Substitutions in a minibinder against a UspA domain protein

The binder covered an exposed β-strand near the C-terminus of the target, a UspA domain-containing protein from unclassified Acidobacteriota, together with the neighbouring helices and loops. This surface offered backbone groups for strand pairing and a run of hydrophobic side chains, bordered by lysines and arginines. Every structure and outcome described here came from computational prediction, and none was measured.

Target sequence: MKKAPKKILVSLKQASDAGELINLARHVAAPGARITALHVVEVPAATPLGAEDRALDAPAEAVERAVKKLARKHRGVKIAVRLLRARHAGKAIADELKEGKFDLAVMSYHHKRSLAELLLGTTASYLAKHAPCRLLMSVPPRR

Starting sequence of the 73-residue binder: MKPKKKWIRIDGRDSLWVELFDVDEDGEPIDDDPAAGLVMPVDPDDPEEVREKAEYLLAVAEELIEQIEAARR

Modelled complex:
Amino acid sequence: MKKAPKKILVSLKQASDAGELINLARHVAAPGARITALHVVEVPAATPLGAEDRALDAPAEAVERAVKKLARKHRGVKIAVRLLRARHAGKAIADELKEGKFDLAVMSYHHKRSLAELLLGTTASYLAKHAPCRLLMSVPPRR
Amino acid sequence: MKPKKKWIRIDGRDSLWVELFDVDEDGEPIDDDPAAGLVMPVDPDDPEEVREKAEYLLAVAEELIEQIEAARR
């Protein structure tokens, strides 16, 4: 049996996910594990990657604030926050998982509902195909 | 090369857990640890909610299995 993960990346699309996903990571973590909450600011191709944009930056700042609050609440656990800017969130997360040698990726299963179909979100789909480690996905209730 | 199968398991008290395992040709898990997991909160005292969420979670798991298998082909 493989041991509980010691280096966990929590992918946060939005601030409201932080509590649930960080608690999930804490639940499965080995003693002394490090939790990195990663938010990727996905910058459209038409926008320069480093451009200031309140529509992109304000949600990222909210994620950072939410994670820092949780880190202060749970001082017995190493919780850090990282923000990245990228064109493709799934690839950026997969690259971070590989480069950082993470044991587990935790994320929400956000799906895009089309007219008639349940669709797997692009980030979740990409990581299902390309993540270099185990995935744990929180599935929001339907509706 | 033969595609790997996944074993789906639901477990939990106040959340439903589906764990996806790589399996051998006999349908037995190759590794004690799952390759992926899905989790959804549930009220364990509401049997209709449990059933509905379990059915939904298995549908999500089937989609995820297809994505993993397509990537490995």

At the start, A35, G37 and V39 in the binder's third strand made backbone hydrogen bonds with target L135, M137 and V139. The binder's helix, from Y56 to A71, lay against target Y109, L120, S125, A128, K129, V139 and R142. Binder W17 covered target L24, H27, V28 and L136, and binder D33 formed a salt bridge with target R134. All substitutions were in the binder, and each mutant was built on the running best and compared with it.

The first mutant, G37S+Q67E, was predicted to strengthen binding greatly. In the third strand, serine kept the glycine's backbone bonds to target L135 and M137. In the helix, glutamate kept the hydrogen bond to target S125 but gave up packing against L120, while binder Y56 and V60 gained contact with target H111. Serine may have steadied the strand, and an acid may have suited the nearby target lysines, but neither substitution was tested alone. This mutant became the running best.

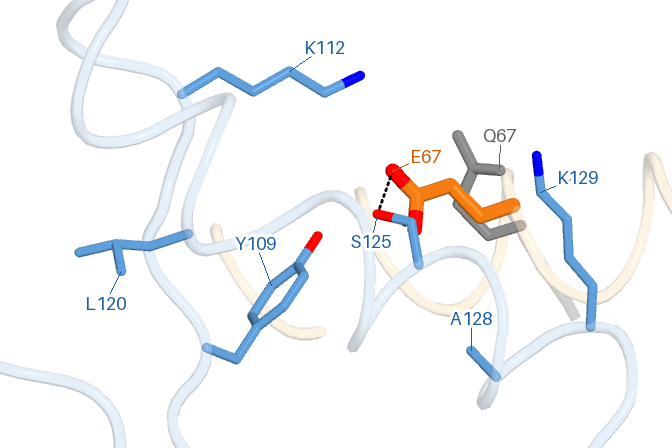
Q67E with target Y109, K112, L120, S125, A128 and K129, showing the old side chain in gray, the new one in orange and target residues in blue. In every panel, a dashed line is a polar contact in that particular model; the text goes by what most predictions agree on, which may be fewer bonds.

Y56F+V60L was predicted to be deleterious and was set aside. Both positions lay in the helix. Phenylalanine retained the tyrosine's contacts with target H111 and R142, whereas leucine at 60 stayed against target Y109 and V139 but lost H111. The longer side chain may have fitted less well, or the missing hydroxyl at 56 may have mattered.

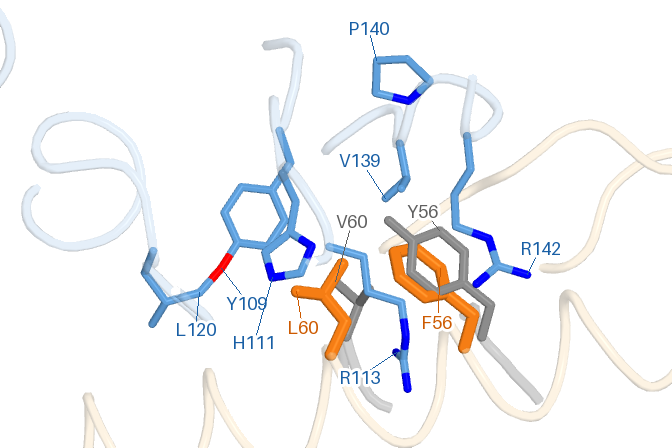
Y56F+V60L with target Y109, H111, V139 and R142.

D32E+A35E was predicted to destabilize the complex, leaving the running best unchanged. Binder loop residue 32 only grazed target K2 in either form, and residue 35 kept its backbone pairing with target L135. These unchanged contacts did not explain the decline.

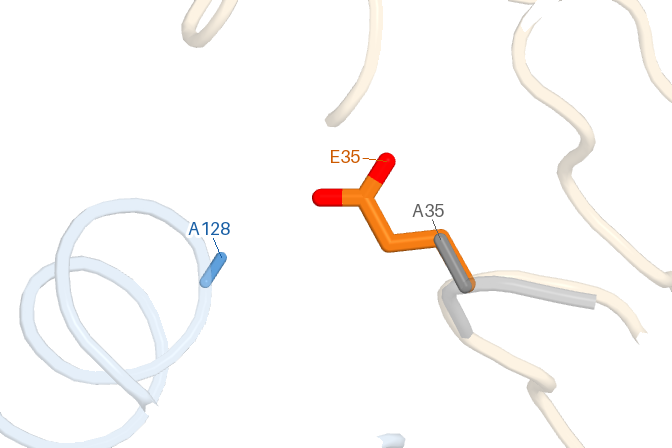
A35E with target A128.

For W17L+E19V, in the second strand, the prediction was much weaker binding, and the pair was dropped. Tryptophan had rested on target L24 and L136, but the smaller leucine scarcely reached L136. Position 19 had no persistent target contact before or after. The binder shifted, losing the salt bridge from its D33 to target R134, the packing of its V39 against target L24 and the hydrogen bond from its E67 to target S125. The disturbance thus spread well beyond the substituted strand.

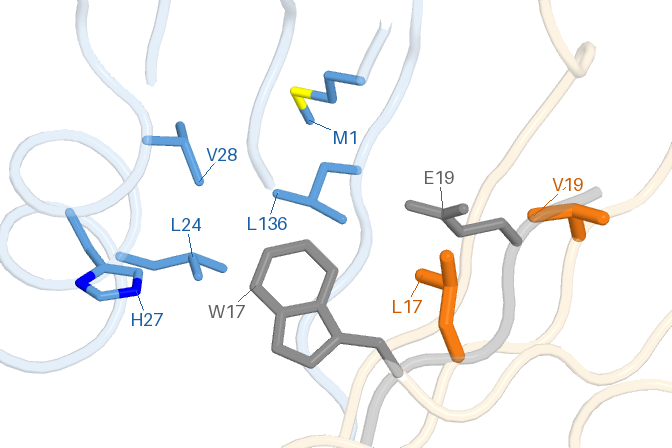
W17L+E19V with target L24, H27, V28 and L136.

R13V+W17L was predicted to be beneficial and became the running best. Leucine again only brushed target L136, and position 13, also in the second strand, made no lasting contact. Binder I10 now settled against target L24 and H27, which the tryptophan had covered in the starting design. Binder L64 gained target Y109, while binder V60 lost target V139. The tryptophan was evidently dispensable here, and the contrast with the preceding mutant suggested that E19V had been harmful, R13V helpful, or both, perhaps through the binder's own sheet.

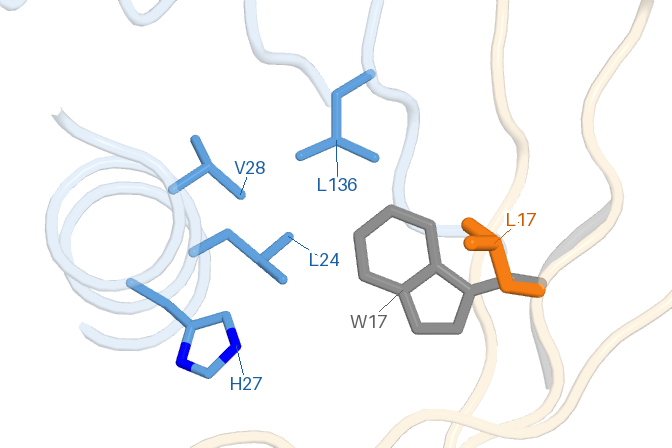
W17L with target L24, H27, V28 and L136.

K6W+V39R was predicted to be strongly deleterious and was not kept. Position 6, in the first strand, stayed clear of the target. Arginine at 39 preserved the strand pairing and the contact with target L24 but lost the valine's contact with target S138. Binder I10 came away from target L24 and H27, and binder D33 stopped packing against target K2. New hydrogen bonds from binder E67 to target Y109 and T122 did not compensate. A long, charged side chain probably suited this largely hydrophobic site poorly.

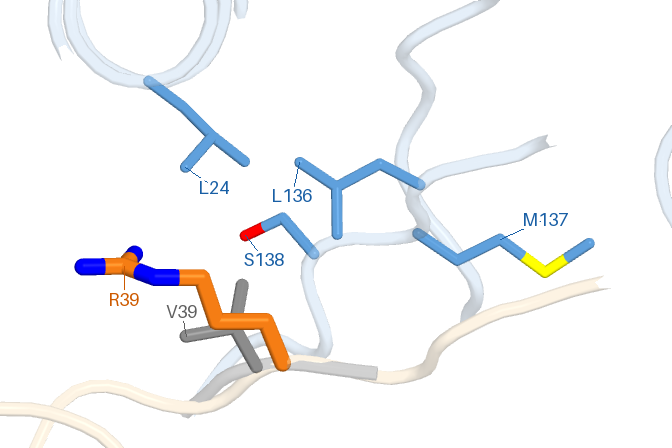
V39R with target L24, L136, M137 and S138.

With D33A+L64Q, the complex was predicted to be greatly destabilized, so the running best stood. Alanine in the loop removed the salt bridge to target R134 and the packing against K2. In the helix, leucine had touched target Y109, S125 and A128, whereas glutamine touched Y109 and M137. Binder E63 gained a hydrogen bond to target Y109, but binder I10 lost target L24. Both the missing charge pair and a polar amide in hydrophobic surroundings were plausible causes.

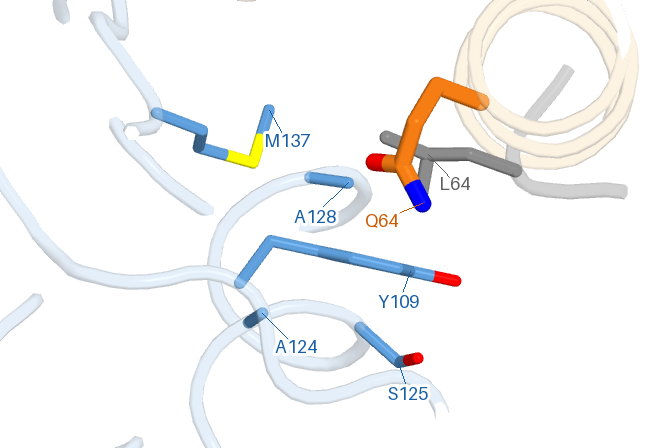
L64Q with target Y109, S125, A128 and M137.

P34V+L64V was predicted to be roughly neutral and was not carried forward. Loop position 34 remained at the fringe of target R134. Valine at 64 exchanged target Y109, S125 and A128 for L120 and M137. Binder K53, Y56 and V60 picked up target P141, L118 and V139, respectively, while binder I10 and D33 lost some packing. Gains and losses seemed to balance, suggesting that position 64 could accept another branched hydrophobic residue.

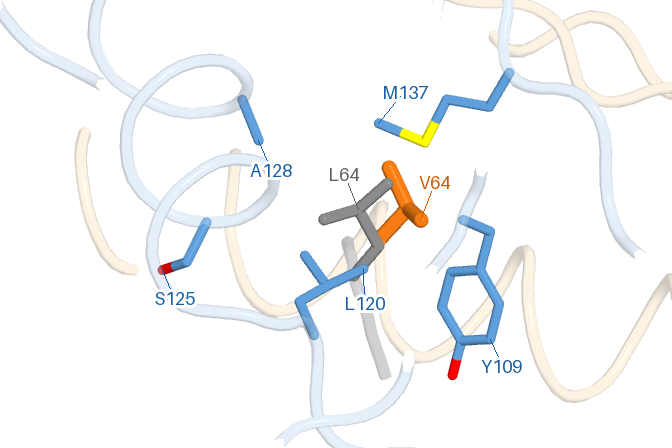
L64V with target Y109, L120, S125, A128 and M137.

V39T+L64A was predicted to weaken binding sharply and was discarded. Threonine kept the backbone bonds and target L24, but traded target S138 for L136. Alanine at 64 reached only target Y109. As in the mutant containing V39R, binder I10 left target L24 and H27, and binder D33 lost its packing against target K2, despite some gains elsewhere. Threonine resembles valine in shape, so its polarity may have been costly, although the shortened side chain at 64 could also have been responsible.

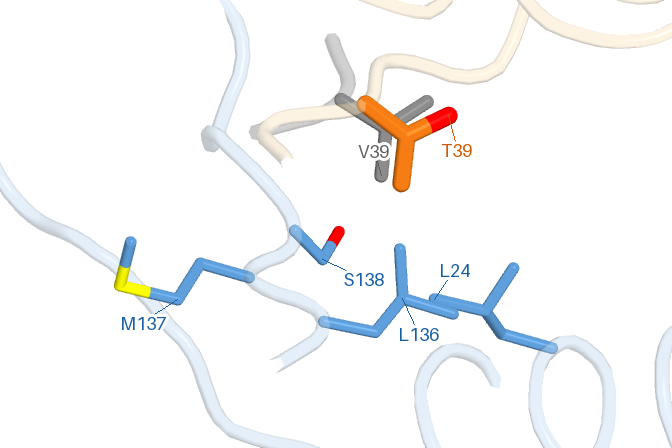
V39T with target L24, L136, M137 and S138.

The pair R9K+M40E was predicted to be highly deleterious and was rejected. In the running best, R9 of the first strand had only skimmed target H27, while M40 of the third strand lay against target V139. The mutant could not be placed reliably on the target, so its contacts were unknown. A charge introduced beside a hydrophobic target residue seemed a likelier cause than the conservative change at 9.

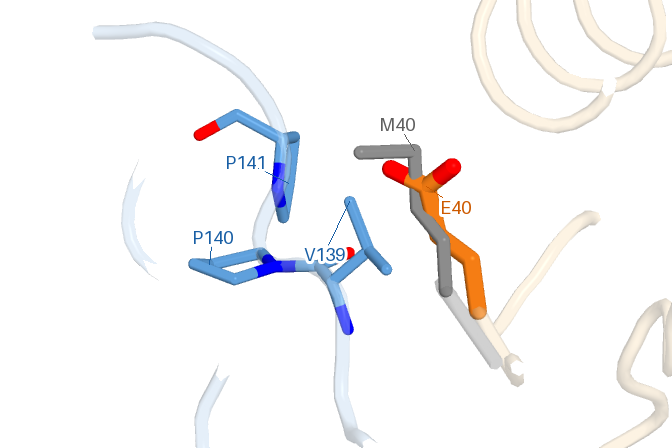
M40E with target V139, P140 and P141.

I10V+A36V was predicted to stabilize the complex. In the first strand, the smaller valine still covered target L24 and H27. At 36, where alanine had hardly reached target L135 and M137, valine packed against both, and neighbouring binder S37 gained target L136. A salt bridge between binder E67 and target K112 was lost. Valine favors strands and adds hydrophobic bulk, which may explain the gain, although position 36 was not tested separately. Both substitutions entered the running best.

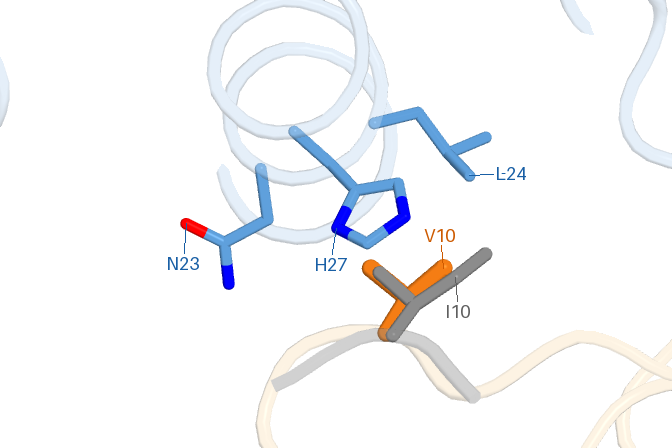
I10V with target N23, L24 and H27.

Y56F+A70E, in the helix, was predicted to weaken binding and was not retained. Binder Y56 had by now formed a hydrogen bond to target H111 while touching V139 and R142. Phenylalanine, lacking the hydroxyl, could only pack, and met target H111, L118 and R142. Position 70 had no sustained target contact in either form. Both mutants containing Y56F thus fared worse, hinting that the hydroxyl was useful, although the hydrogen bond had not been present in the earlier comparison.

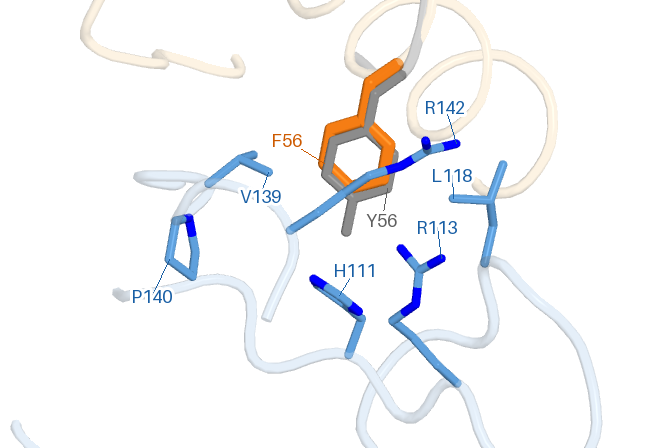
Y56F with target H111, L118, V139 and R142.

For V39A+A71Q, a large destabilization was predicted, and the running best was unchanged. Alanine at 39 retained the backbone bonds but lost the packing against target L24 and S138. Near the end of the helix, glutamine kept the alanine's contact with target K129, and the position gained hydrogen bonds to target S125 and K129. Meanwhile binder D11 lost its hydrogen bond to target N23, and binder D32 and D33 lost contacts with target K2. The new polar contacts apparently could not offset the losses along the strand and loops.

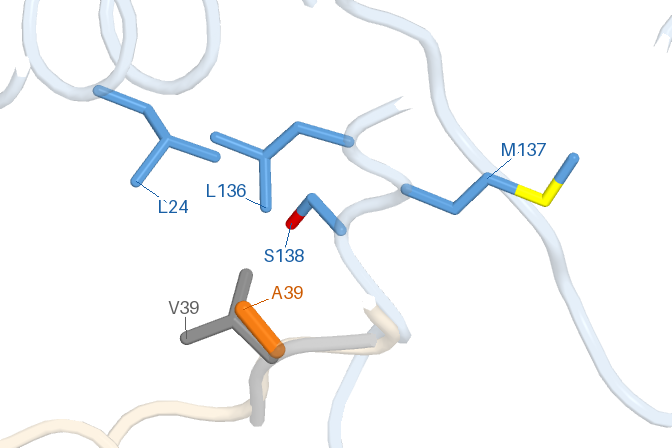
V39A with target L24, L136, M137 and S138.

D11Y+L38N was predicted to weaken binding severely and was dropped. Binder D11 had hydrogen-bonded from a loop to target N23, and L38 in the third strand had rested on target M137 and V139. No dependable arrangement of the mutant complex emerged. Asparagine is polar and a poor strand former, so it may have undermined the pairing, but the bulky tyrosine could also have contributed.

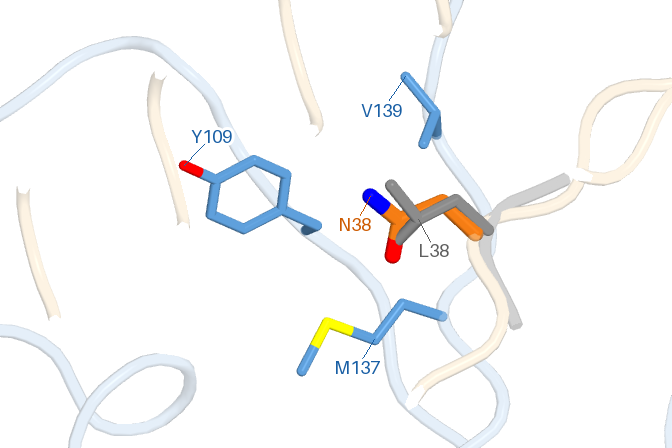
L38N with target Y109, M137 and V139.

D11N+A71G was predicted to be deleterious and was set aside. Asparagine at 11 still made a hydrogen bond with target N23, now to its backbone. Glycine at 71 lost most of the alanine's contact with target K129. Glycine tends to loosen helices, which may have added to any cost of the altered hydrogen bond.

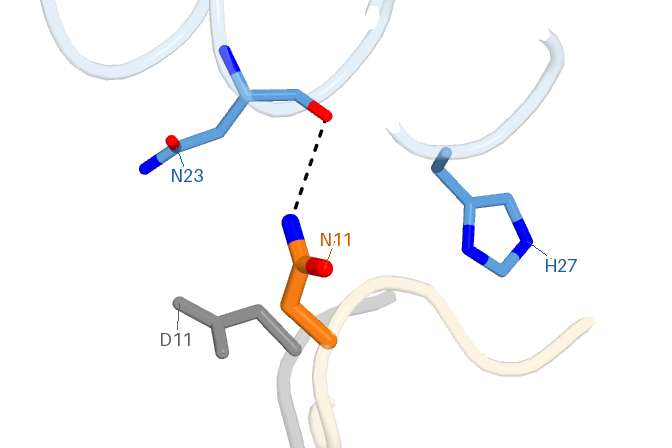
D11N with target N23 and H27.

D32E+A59V was predicted to destabilize the complex and was not adopted. Aspartate at 32 had formed a salt bridge with target K2, whereas the longer glutamate merely lay against it. In the helix, valine at 59 made a glancing contact with target H111 that alanine had lacked, and binder E63 also gained H111. The lost salt bridge may have contributed, but it could not explain the earlier mutant containing D32E, which had no such bridge to lose.

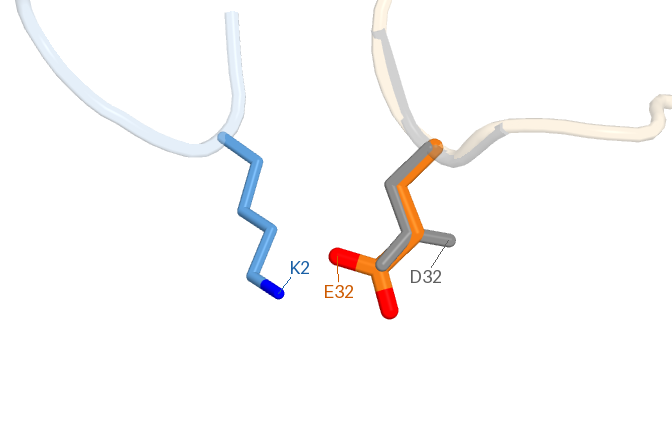
D32E with target K2.

The best design overall was I10V+R13V+W17L+A36V+G37S+Q67E. It was predicted to bind far better than the starting design, and its interface was modelled with confidence.

Final sequence: MKPKKKWIRVDGVDSLLVELFDVDEDGEPIDDDPAVSLVMPVDPDDPEEVREKAEYLLAVAEELIEEIEAARR

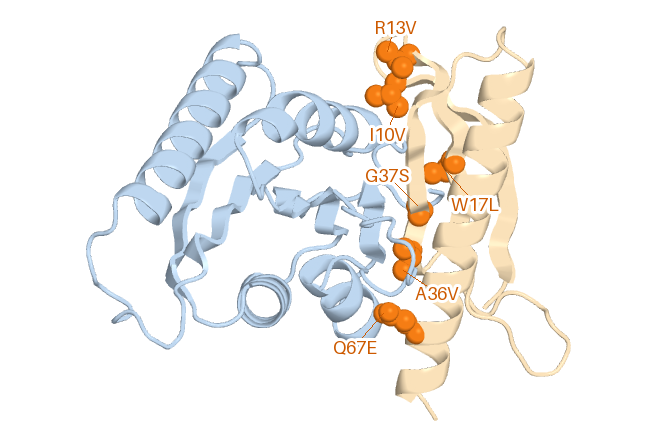
The whole final complex, with the target in pale blue, the binder in pale orange and side chains that differ from the start as orange spheres.

Taken together, the predictions favored a binder strand paired through positions 35, 37 and 39 with target L135, M137 and V139, and carrying hydrophobic side chains at 36, 38, 39 and 40. Valine appeared to suit 39, since mutants with a larger charged, similarly sized polar or smaller residue there all fared much worse. Target L24 and H27 could be covered by a modest branched side chain at binder position 10, without tryptophan at 17. Along the binder's helix, the favored set was tyrosine at 56, valine at 60, leucine or possibly valine at 64, glutamate at 67 facing target S125 and K129, and alanine at 71. Binder aspartates at 11, 32 and 33 complemented target N23, K2 and R134 around the rim. Because substitutions came in pairs, these preferences remained inferences. With that limit, the predictions argued against charged or polar side chains at binder positions 38 to 40, a polar or very small residue at 64, and replacing the loop aspartates.